Fitting an antibody to the exposed strands of LpoB

A protein surface that sets acidic, basic and nonpolar side chains close together poses a chemical problem: a binder must cover the nonpolar patch without burying charges that lack partners. Such was the site here, formed mostly by strands of penicillin-binding protein activator LpoB from Desulfonatronovibrio.

Target sequence: MKKYFAPLLFIACLFLASCGYNFAGSSPINMPEDKRHLFISQLINPTQEAWLEPYLRSNVRDEFTRRGQVNWVNQDQADALMQIEVIQFRTSDSQTGARDRTVRSTVTLNMEVKIVSASTGEVIWSSGSVSGRSSYFLQTEDRSMPGAYGPEHRKAAQDAADQAITRIADRLGDGF

Starting antibody Fv, with heavy (HC) and light (LC) variable domains: VH: EVQLVESGGGLIQPGGSLRLSCAASGLTIKGDIMSWVRQAPGKGLEWVSVLRPSGSTFYAGSVKGRFTISRDNSKNTLYLQMNSLRAEDTAVYYCARNDHDLPFDVWGQGTTVTVSS VL: DIQMTQSPSSLSASVGDRVTITCRASQSDDDGLNWYQQKPGKAPKLLIYAASTRASGVPSRFSGSGSGTDFTLTISSLQPEDFATYYCQQQDWDLQATFGPGTKVDIK

Modelled complex:
Amino acid sequence: MKKYFAPLLFIACLFLASCGYNFAGSSPINMPEDKRHLFISQLINPTQEAWLEPYLRSNVRDEFTRRGQVNWVNQDQADALMQIEVIQFRTSDSQTGARDRTVRSTVTLNMEVKIVSASTGEVIWSSGSVSGRSSYFLQTEDRSMPGAYGPEHRKAAQDAADQAITRIADRLGDGF
Amino acid sequence: EVQLVESGGGLIQPGGSLRLSCAASGLTIKGDIMSWVRQAPGKGLEWVSVLRPSGSTFYAGSVKGRFTISRDNSKNTLYLQMNSLRAEDTAVYYCARNDHDLPFDVWGQGTTVTVSS
Amino acid sequence: DIQMTQSPSSLSASVGDRVTITCRASQSDDDGLNWYQQKPGKAPKLLIYAASTRASGVPSRFSGSGSGTDFTLTISSLQPEDFATYYCQQQDWDLQATFGPGTKVDIK
Repeated sequence: MKKYFAPLLFIACLFLASCGYNFAGSSPINMPEDKRHLFISQLINPTQEAWLEPYLRSNVRDEFTRRGQVNWVNQDQADALMQIEVIQFRTSDSQTGARDRTVRSTVTLNMEVKIVSASTGEVIWSSGSVSGRSSYFLQTEDRSMPGAYGPEHRKAAQDAADQAITRIADRLGDGF
Repeated sequence: EVQLVESGGGLIQPGGSLRLSCAASGLTIKGDIMSWVRQAPGKGLEWVSVLRPSGSTFYAGSVKGRFTISRDNSKNTLYLQMNSLRAEDTAVYYCARNDHDLPFDVWGQGTTVTVSS
Repeated sequence: DIQMTQSPSSLSASVGDRVTITCRASQSDDDGLNWYQQKPGKAPKLLIYAASTRASGVPSRFSGSGSGTDFTLTISSLQPEDFATYYCQQQDWDLQATFGPGTKVDIK
């Protein structure tokens, strides 16, 4: 009977290793036990994209909740405060050929997340600068005049934001 | 309408200290990315420091540890505190705004710092 | 450390000439490259951003192109007011900027 425990345990370990307990995007947030009650205390959005602030607040909360070890609470109950800064939000266009009216628009979102101890005010973790990028194609006559973008632009911006959020959560999974 | 005006330049001996000011109108220093850029006589442009709306700061290697960028939001003014000045710090110092969509799109006229014995 | 070179370092040209200035960065620029014009005794002025987009009020004779590490500023028909020094510039993800050494355009 004891002869079968070693083979079964070895096979289970291989399956767990094969299934990727440490897969990116599935790794738990590695928060210290005394820093698991979070509140987003600041979000700096200096861009003209007003929709970006509620989008980031919602999607950061959802991603961190999905990864575990985090409870979102009111500020007065928080062990740690999260600060989110949009550093750069840029759209660039390139044409695919001289006679082709097709334009490739690339959206880049660059952001940083800091976690601050609620009790000391000290920054205890920073993601550093993290970016996300997404592109879409349009015809030159379909682009709105300066300062206006269509729904494809917002979708690309959302995709760029989601990439950045995923990478930030991955970095926090590596620990403090 | 948007304007940046530098002041506080002058002649100083090596090892001295000087604080530059950049008064802004038509923009809010707190809400913008603000930089100092310098130009030695007859030379090119050299970035010195940046202050982000969050308060995060970065410095060129040549000035790190000696220069400090800061702001006073109540006065809408950017500062550059320069300590342990060297002859190679002699330059015209510009303050500039970096828009998130546009790089250095607003510049001041500059203030001259001369470091010599 | 991002390093930038510009070629030529200076040139002489006549009114009406086509002028081409190149910039090479040691690292690829995801945010695109920027170009500035500076006249003696004046602050720099933004000409081109994101490699190819003209800033507001910049004449159509100025154009930018390129990607990755190699970029070009072209003045299609040089005017008397275009005699100046031209700088390329890029910045990293923390907004730390690097300027090229400059290209002086003089009257022939």

Numbering runs sequentially along each chain, and residues without an HC or LC label belong to the target. All structures and binding changes were computed, and none was checked by experiment.

In the starting model, HC Arg52 of CDR-H2 formed salt bridges with Glu85 and Glu112 and lay against Ile87. HC Ser54 hydrogen-bonded to Glu85, and HC Ser56 to Lys114. In CDR-H3, HC His100 rested on Pro46 and bonded to the Ile87 backbone. In CDR-L3, LC Trp93 covered Asn110 and Ser131, while LC Leu95 met Ile87 and Gln88. Each round tested replacements in the working design, the best one so far.

Round 1 tried HC R52N/S54K/S56W/H100V, for which much weaker binding was computed. The variant could not be placed reliably on the target. Asparagine lacks the charge and reach with which HC Arg52 joined two glutamates, and both small serines gave way to bulky residues. Any of these changes could have contributed.

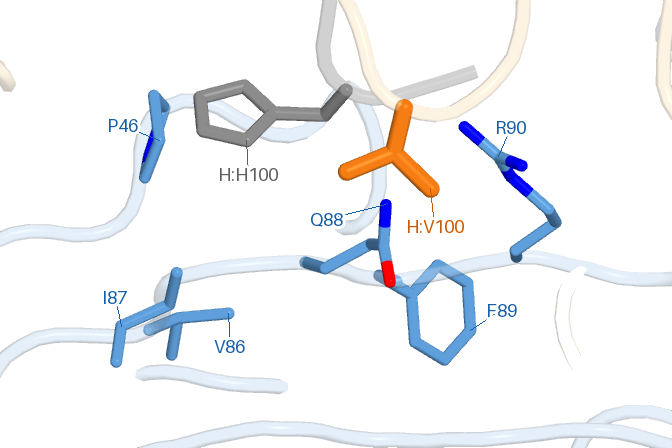
HC H100V overlaid on the earlier pose near Pro46 and Ile87, with the old side chain gray, the new one orange and target residues blue. Here and below, any dashes link polar atoms that lie close in one sampled model; the text follows the consensus of the predictions, so the two can differ.

Engineered into the working design in round 2, HC P53R/S54F/H100M with LC D31N greatly loosened predicted binding. No dependable pose emerged. Phenylalanine removed the hydroxyl that HC Ser54 offered Glu85, and methionine replaced the ring beside Pro46, though neither effect was tested separately.

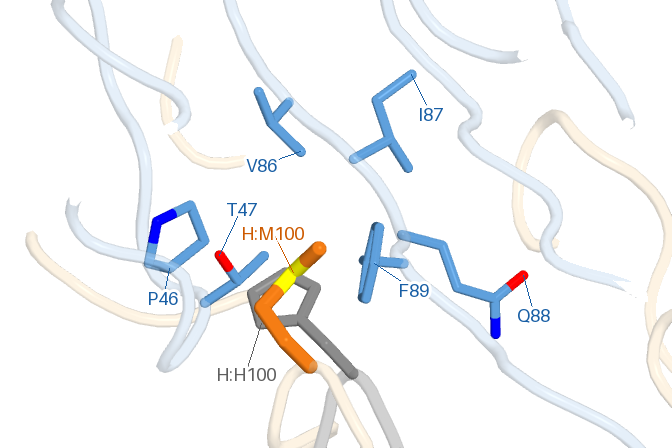
HC H100M beside Pro46, Thr47 and Ile87.

What HC G31N with LC W93A did in round 3 was improve predicted binding. In CDR-H1, asparagine only grazed Pro46, as glycine had. LC Ala93 kept a backbone hydrogen bond to Ser129 but gave up tryptophan's contacts with Asn110 and Ser131. Nearby, LC Gln91 gained a hydrogen bond to Gln88, and LC Asp94 lost one to Ser129. Removing the large ring may have let CDR-L3 settle differently, but neither replacement could be credited alone. Both were carried forward.

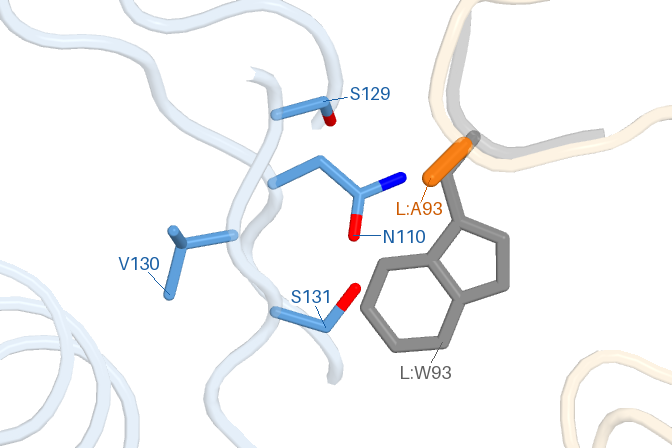
LC W93A beside Asn110, Ser129 and Ser131.

Had HC H100D with LC L95M gone ahead in round 4, it would have displaced a far better predicted binder. In the working design, HC His100 now lay against Thr47 and shared a backbone hydrogen bond with Phe89, while LC Leu95 covered Ile87 and Gln88. The variant gave no trustworthy pose to show what became of these contacts.

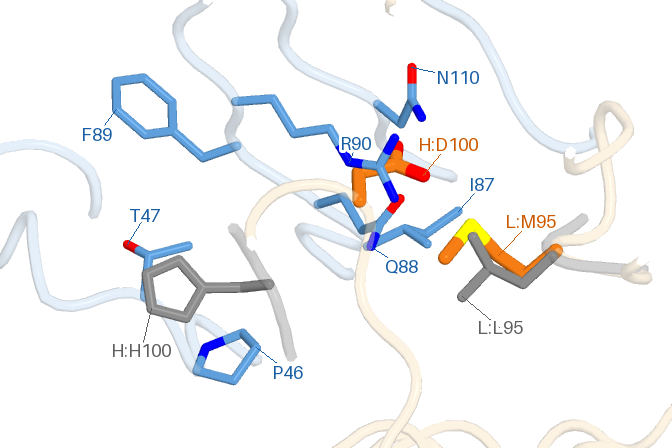
HC H100D and LC L95M overlaid on the earlier pose near Thr47, Ile87, Gln88 and Phe89.

For HC I33L with LC Q91L, in round 5, the computed result was weaker binding. HC Ile33 had fitted against Gln88, which the differently branched leucine merely brushed, and LC Leu91 could not make glutamine's hydrogen bond to the same residue. New salt bridges from LC Asp30 to Arg133 and LC Asp31 to Arg90 apparently did not compensate.

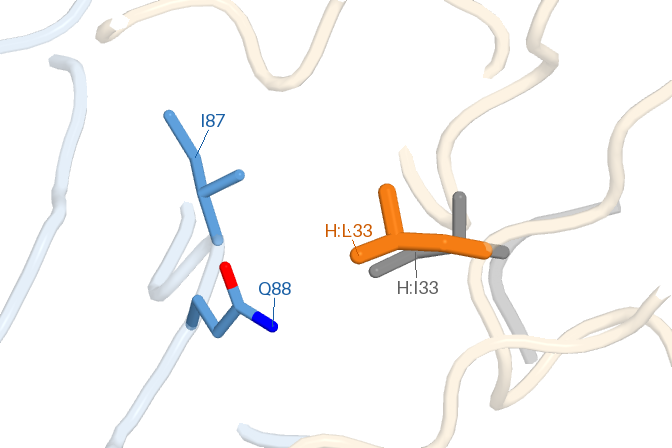
HC I33L beside Ile87 and Gln88.

Introduced in round 6, HC R52K/P103Q with LC D30Q/A50T sharply weakened modelled binding and left no reliable pose. Lysine kept the charge of HC Arg52 but lacked the broad guanidinium group that may suit two glutamates at once. Threonine also added bulk where LC Ala50 met Ser92, so the cause remained uncertain.

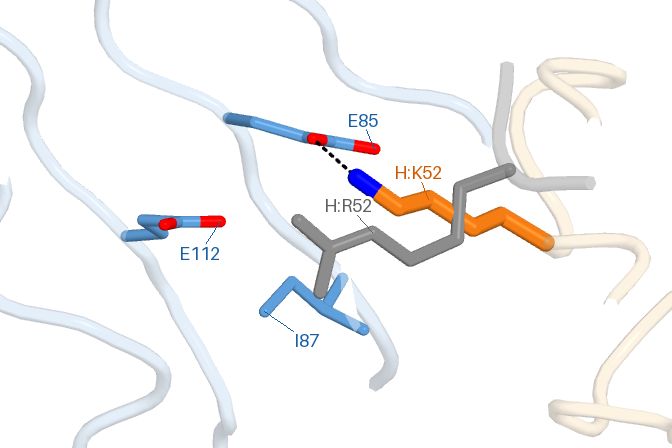
HC R52K beside Glu85, Ile87 and Glu112.

In round 7, the effect of HC H100D/D101K with LC D94S/L95M was to improve predicted binding. HC Asp100 stayed against Thr47 without the Phe89 bond, HC Lys101 skimmed Gln48 and Phe89, and LC Met95 covered Ile87 and Gln88 as leucine had. LC Ser94 removed a negative charge close to Glu112. Elsewhere, HC Arg52 gained a hydrogen bond to Ser129, while LC Gln91 lost its bond to Gln88.

Two of these replacements had fared badly in round 4, so HC D101K, LC D94S or both made the difference, perhaps by easing repulsion at Glu112 or balancing the new acid in CDR-H3. All four entered the working design.

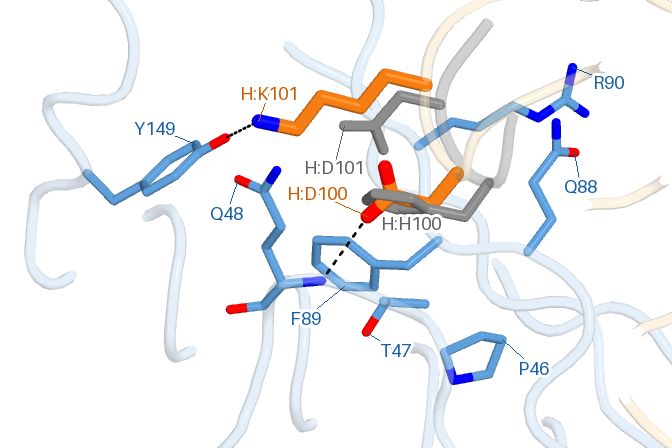
HC H100D/D101K near Thr47, Gln48, Phe89 and Arg90.

Adopting HC K30S/N31G/D100H with LC Q91L in round 8 would have given a poorer predicted binder. The restored HC His100 regained its Phe89 bond, LC Leu91 lost glutamine's faint contact with Gln88, and HC Pro53 no longer rested on Pro46. Other heavy-chain contacts with Glu85 and Ile87 were gained, so the contacts did not clearly explain the decline.

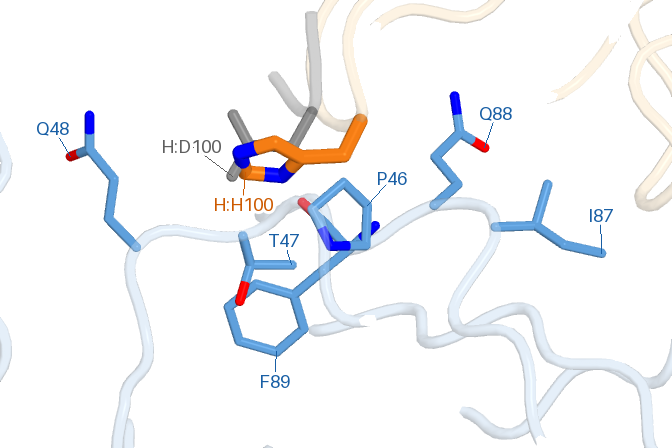
HC D100H beside Thr47 and Phe89.

Round 9 brought HC K30S/L102V, and computed binding was essentially unaltered. Neither position touched the target steadily before or after, which probably explained the tolerance. The pair was not kept.

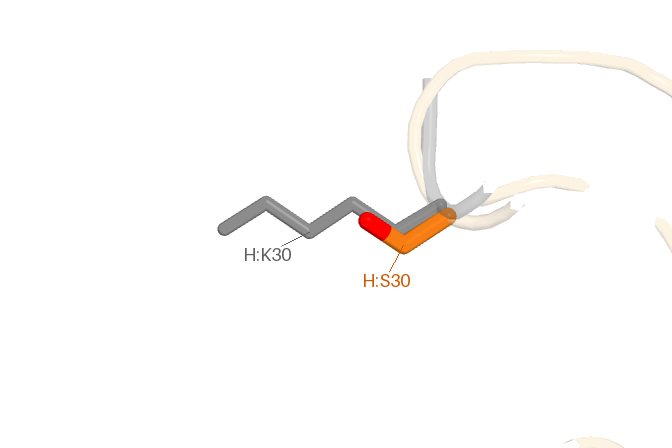
HC K30S, with no target residue near enough to be drawn.

Built into the working design in round 10, HC R52N with LC G32D greatly reduced predicted binding, and no convincing pose was found. LC Gly32 had only skirted Arg90, whereas HC Arg52 had engaged Glu85, Glu112, Ile87 and Ser129. Losing the arginine was the likelier cause, although replacing glycine could also have strained CDR-L1.

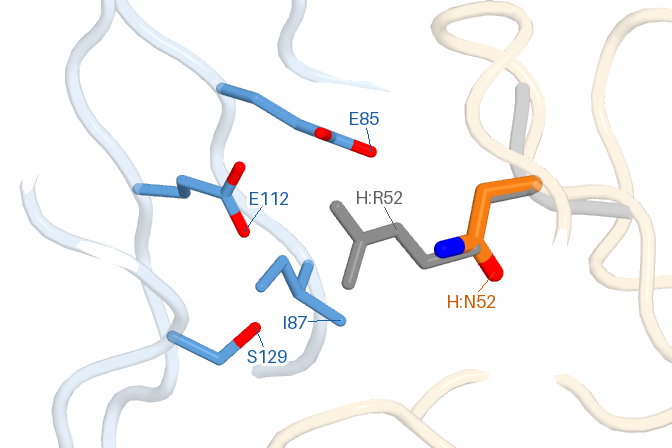
HC R52N overlaid on the earlier pose near Glu85, Ile87, Glu112 and Ser129.

What HC S56T with LC A93P did to predicted binding in round 11 was essentially nothing. Threonine retained a hydroxyl and the hydrogen bond to Lys114. Proline traded alanine's fit against Ser129 for glancing contacts with that residue, Ile87, Asn110 and Ser131. The working design stayed as it was.

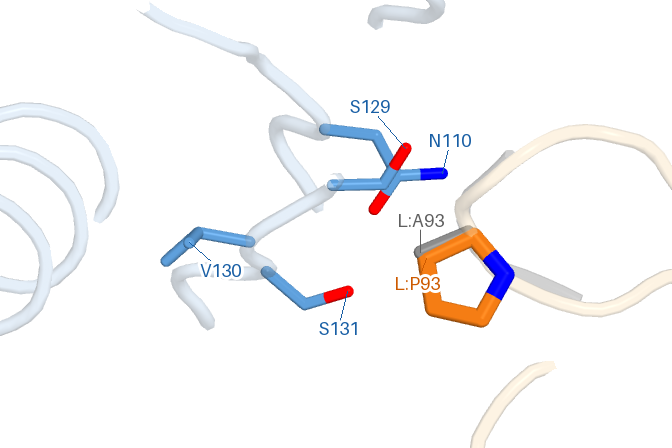
LC A93P beside Asn110, Ser129 and Ser131.

Had round 12's HC P53F/S54Y been adopted, predicted binding would have fallen steeply. HC Pro53 had nestled against Pro46, and HC Ser54 had bonded to Glu85. The variant had no credible pose, plausibly because two aromatic rings crowded this close approach of CDR-H2.

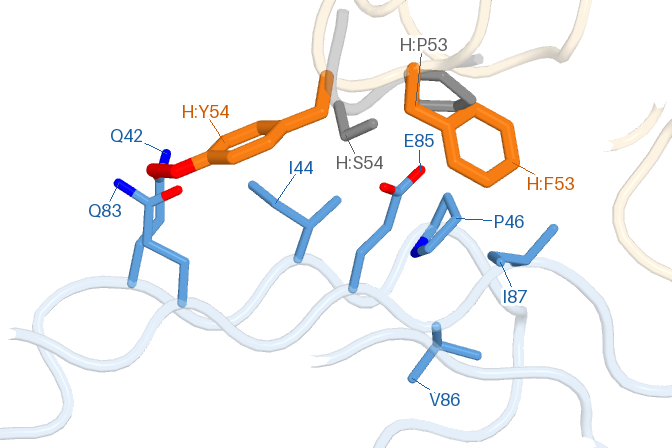
HC P53F/S54Y near Ile44, Pro46 and Glu85.

For HC S54L/S56F/D100R with LC S52D, in round 13, the calculation gave far weaker binding and no settled pose. The hydroxyls serving Glu85, Lys114 and the Asp93 backbone were all removed, and a long cation replaced the short acid beside Thr47. Stranded polar partners or crowding could each have been responsible.

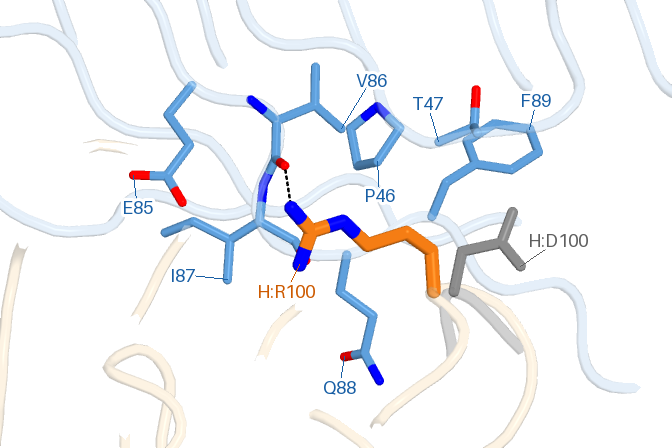
HC D100R near Pro46, Thr47 and Phe89.

Introduced in round 14, HC D99Y with LC S94V greatly loosened modelled binding. The original residues had only brushed Gln88 and Ser129, respectively, and the variant could not be positioned with confidence. Such light contacts did not explain so large a loss.

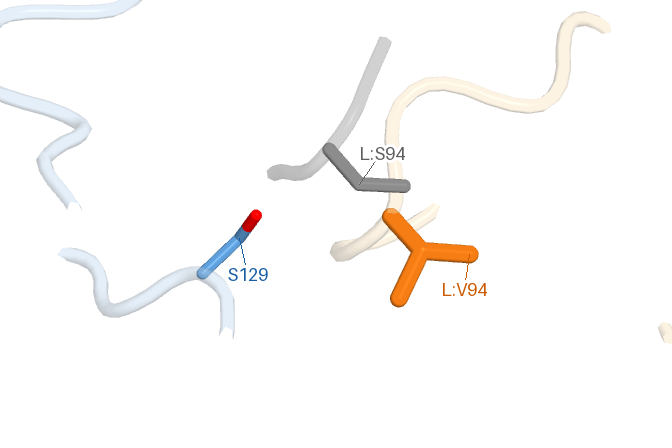
LC S94V overlaid on the earlier pose beside Ser129.

The best design overall came from round 7. It carried HC G31N/H100D/D101K and LC W93A/D94S/L95M, had a confidently modelled interface, and was predicted to bind far better than the start.

Final sequence: VH: EVQLVESGGGLIQPGGSLRLSCAASGLTIKNDIMSWVRQAPGKGLEWVSVLRPSGSTFYAGSVKGRFTISRDNSKNTLYLQMNSLRAEDTAVYYCARNDDKLPFDVWGQGTTVTVSS VL: DIQMTQSPSSLSASVGDRVTITCRASQSDDDGLNWYQQKPGKAPKLLIYAASTRASGVPSRFSGSGSGTDFTLTISSLQPEDFATYYCQQQDASMQATFGPGTKVDIK

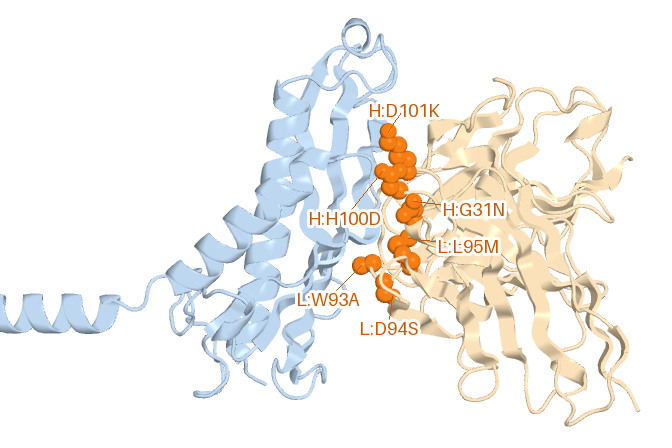
The final complex, with the target pale blue, the binder pale orange and side chains that differ from the start as orange spheres.

The predictions favored an arginine at HC 52 spanning Glu85 and Glu112, a compact proline at HC 53 against Pro46, and small hydroxyl residues at HC 54 and HC 56 for Glu85 and Lys114. In the best model, LC Asp31 paired with Arg90, LC Ser52 bonded to the Asp93 backbone, and nonpolar LC Met95 covered Ile87 and Gln88. Small, neutral residues suited LC 93 and LC 94, while HC Asp100 against Thr47 succeeded only alongside HC Lys101 and LC Ser94. The predictions disfavored variants that replaced HC Arg52, enlarged HC Ser54 or put leucine at LC 91, although each was tested only in combination with other replacements.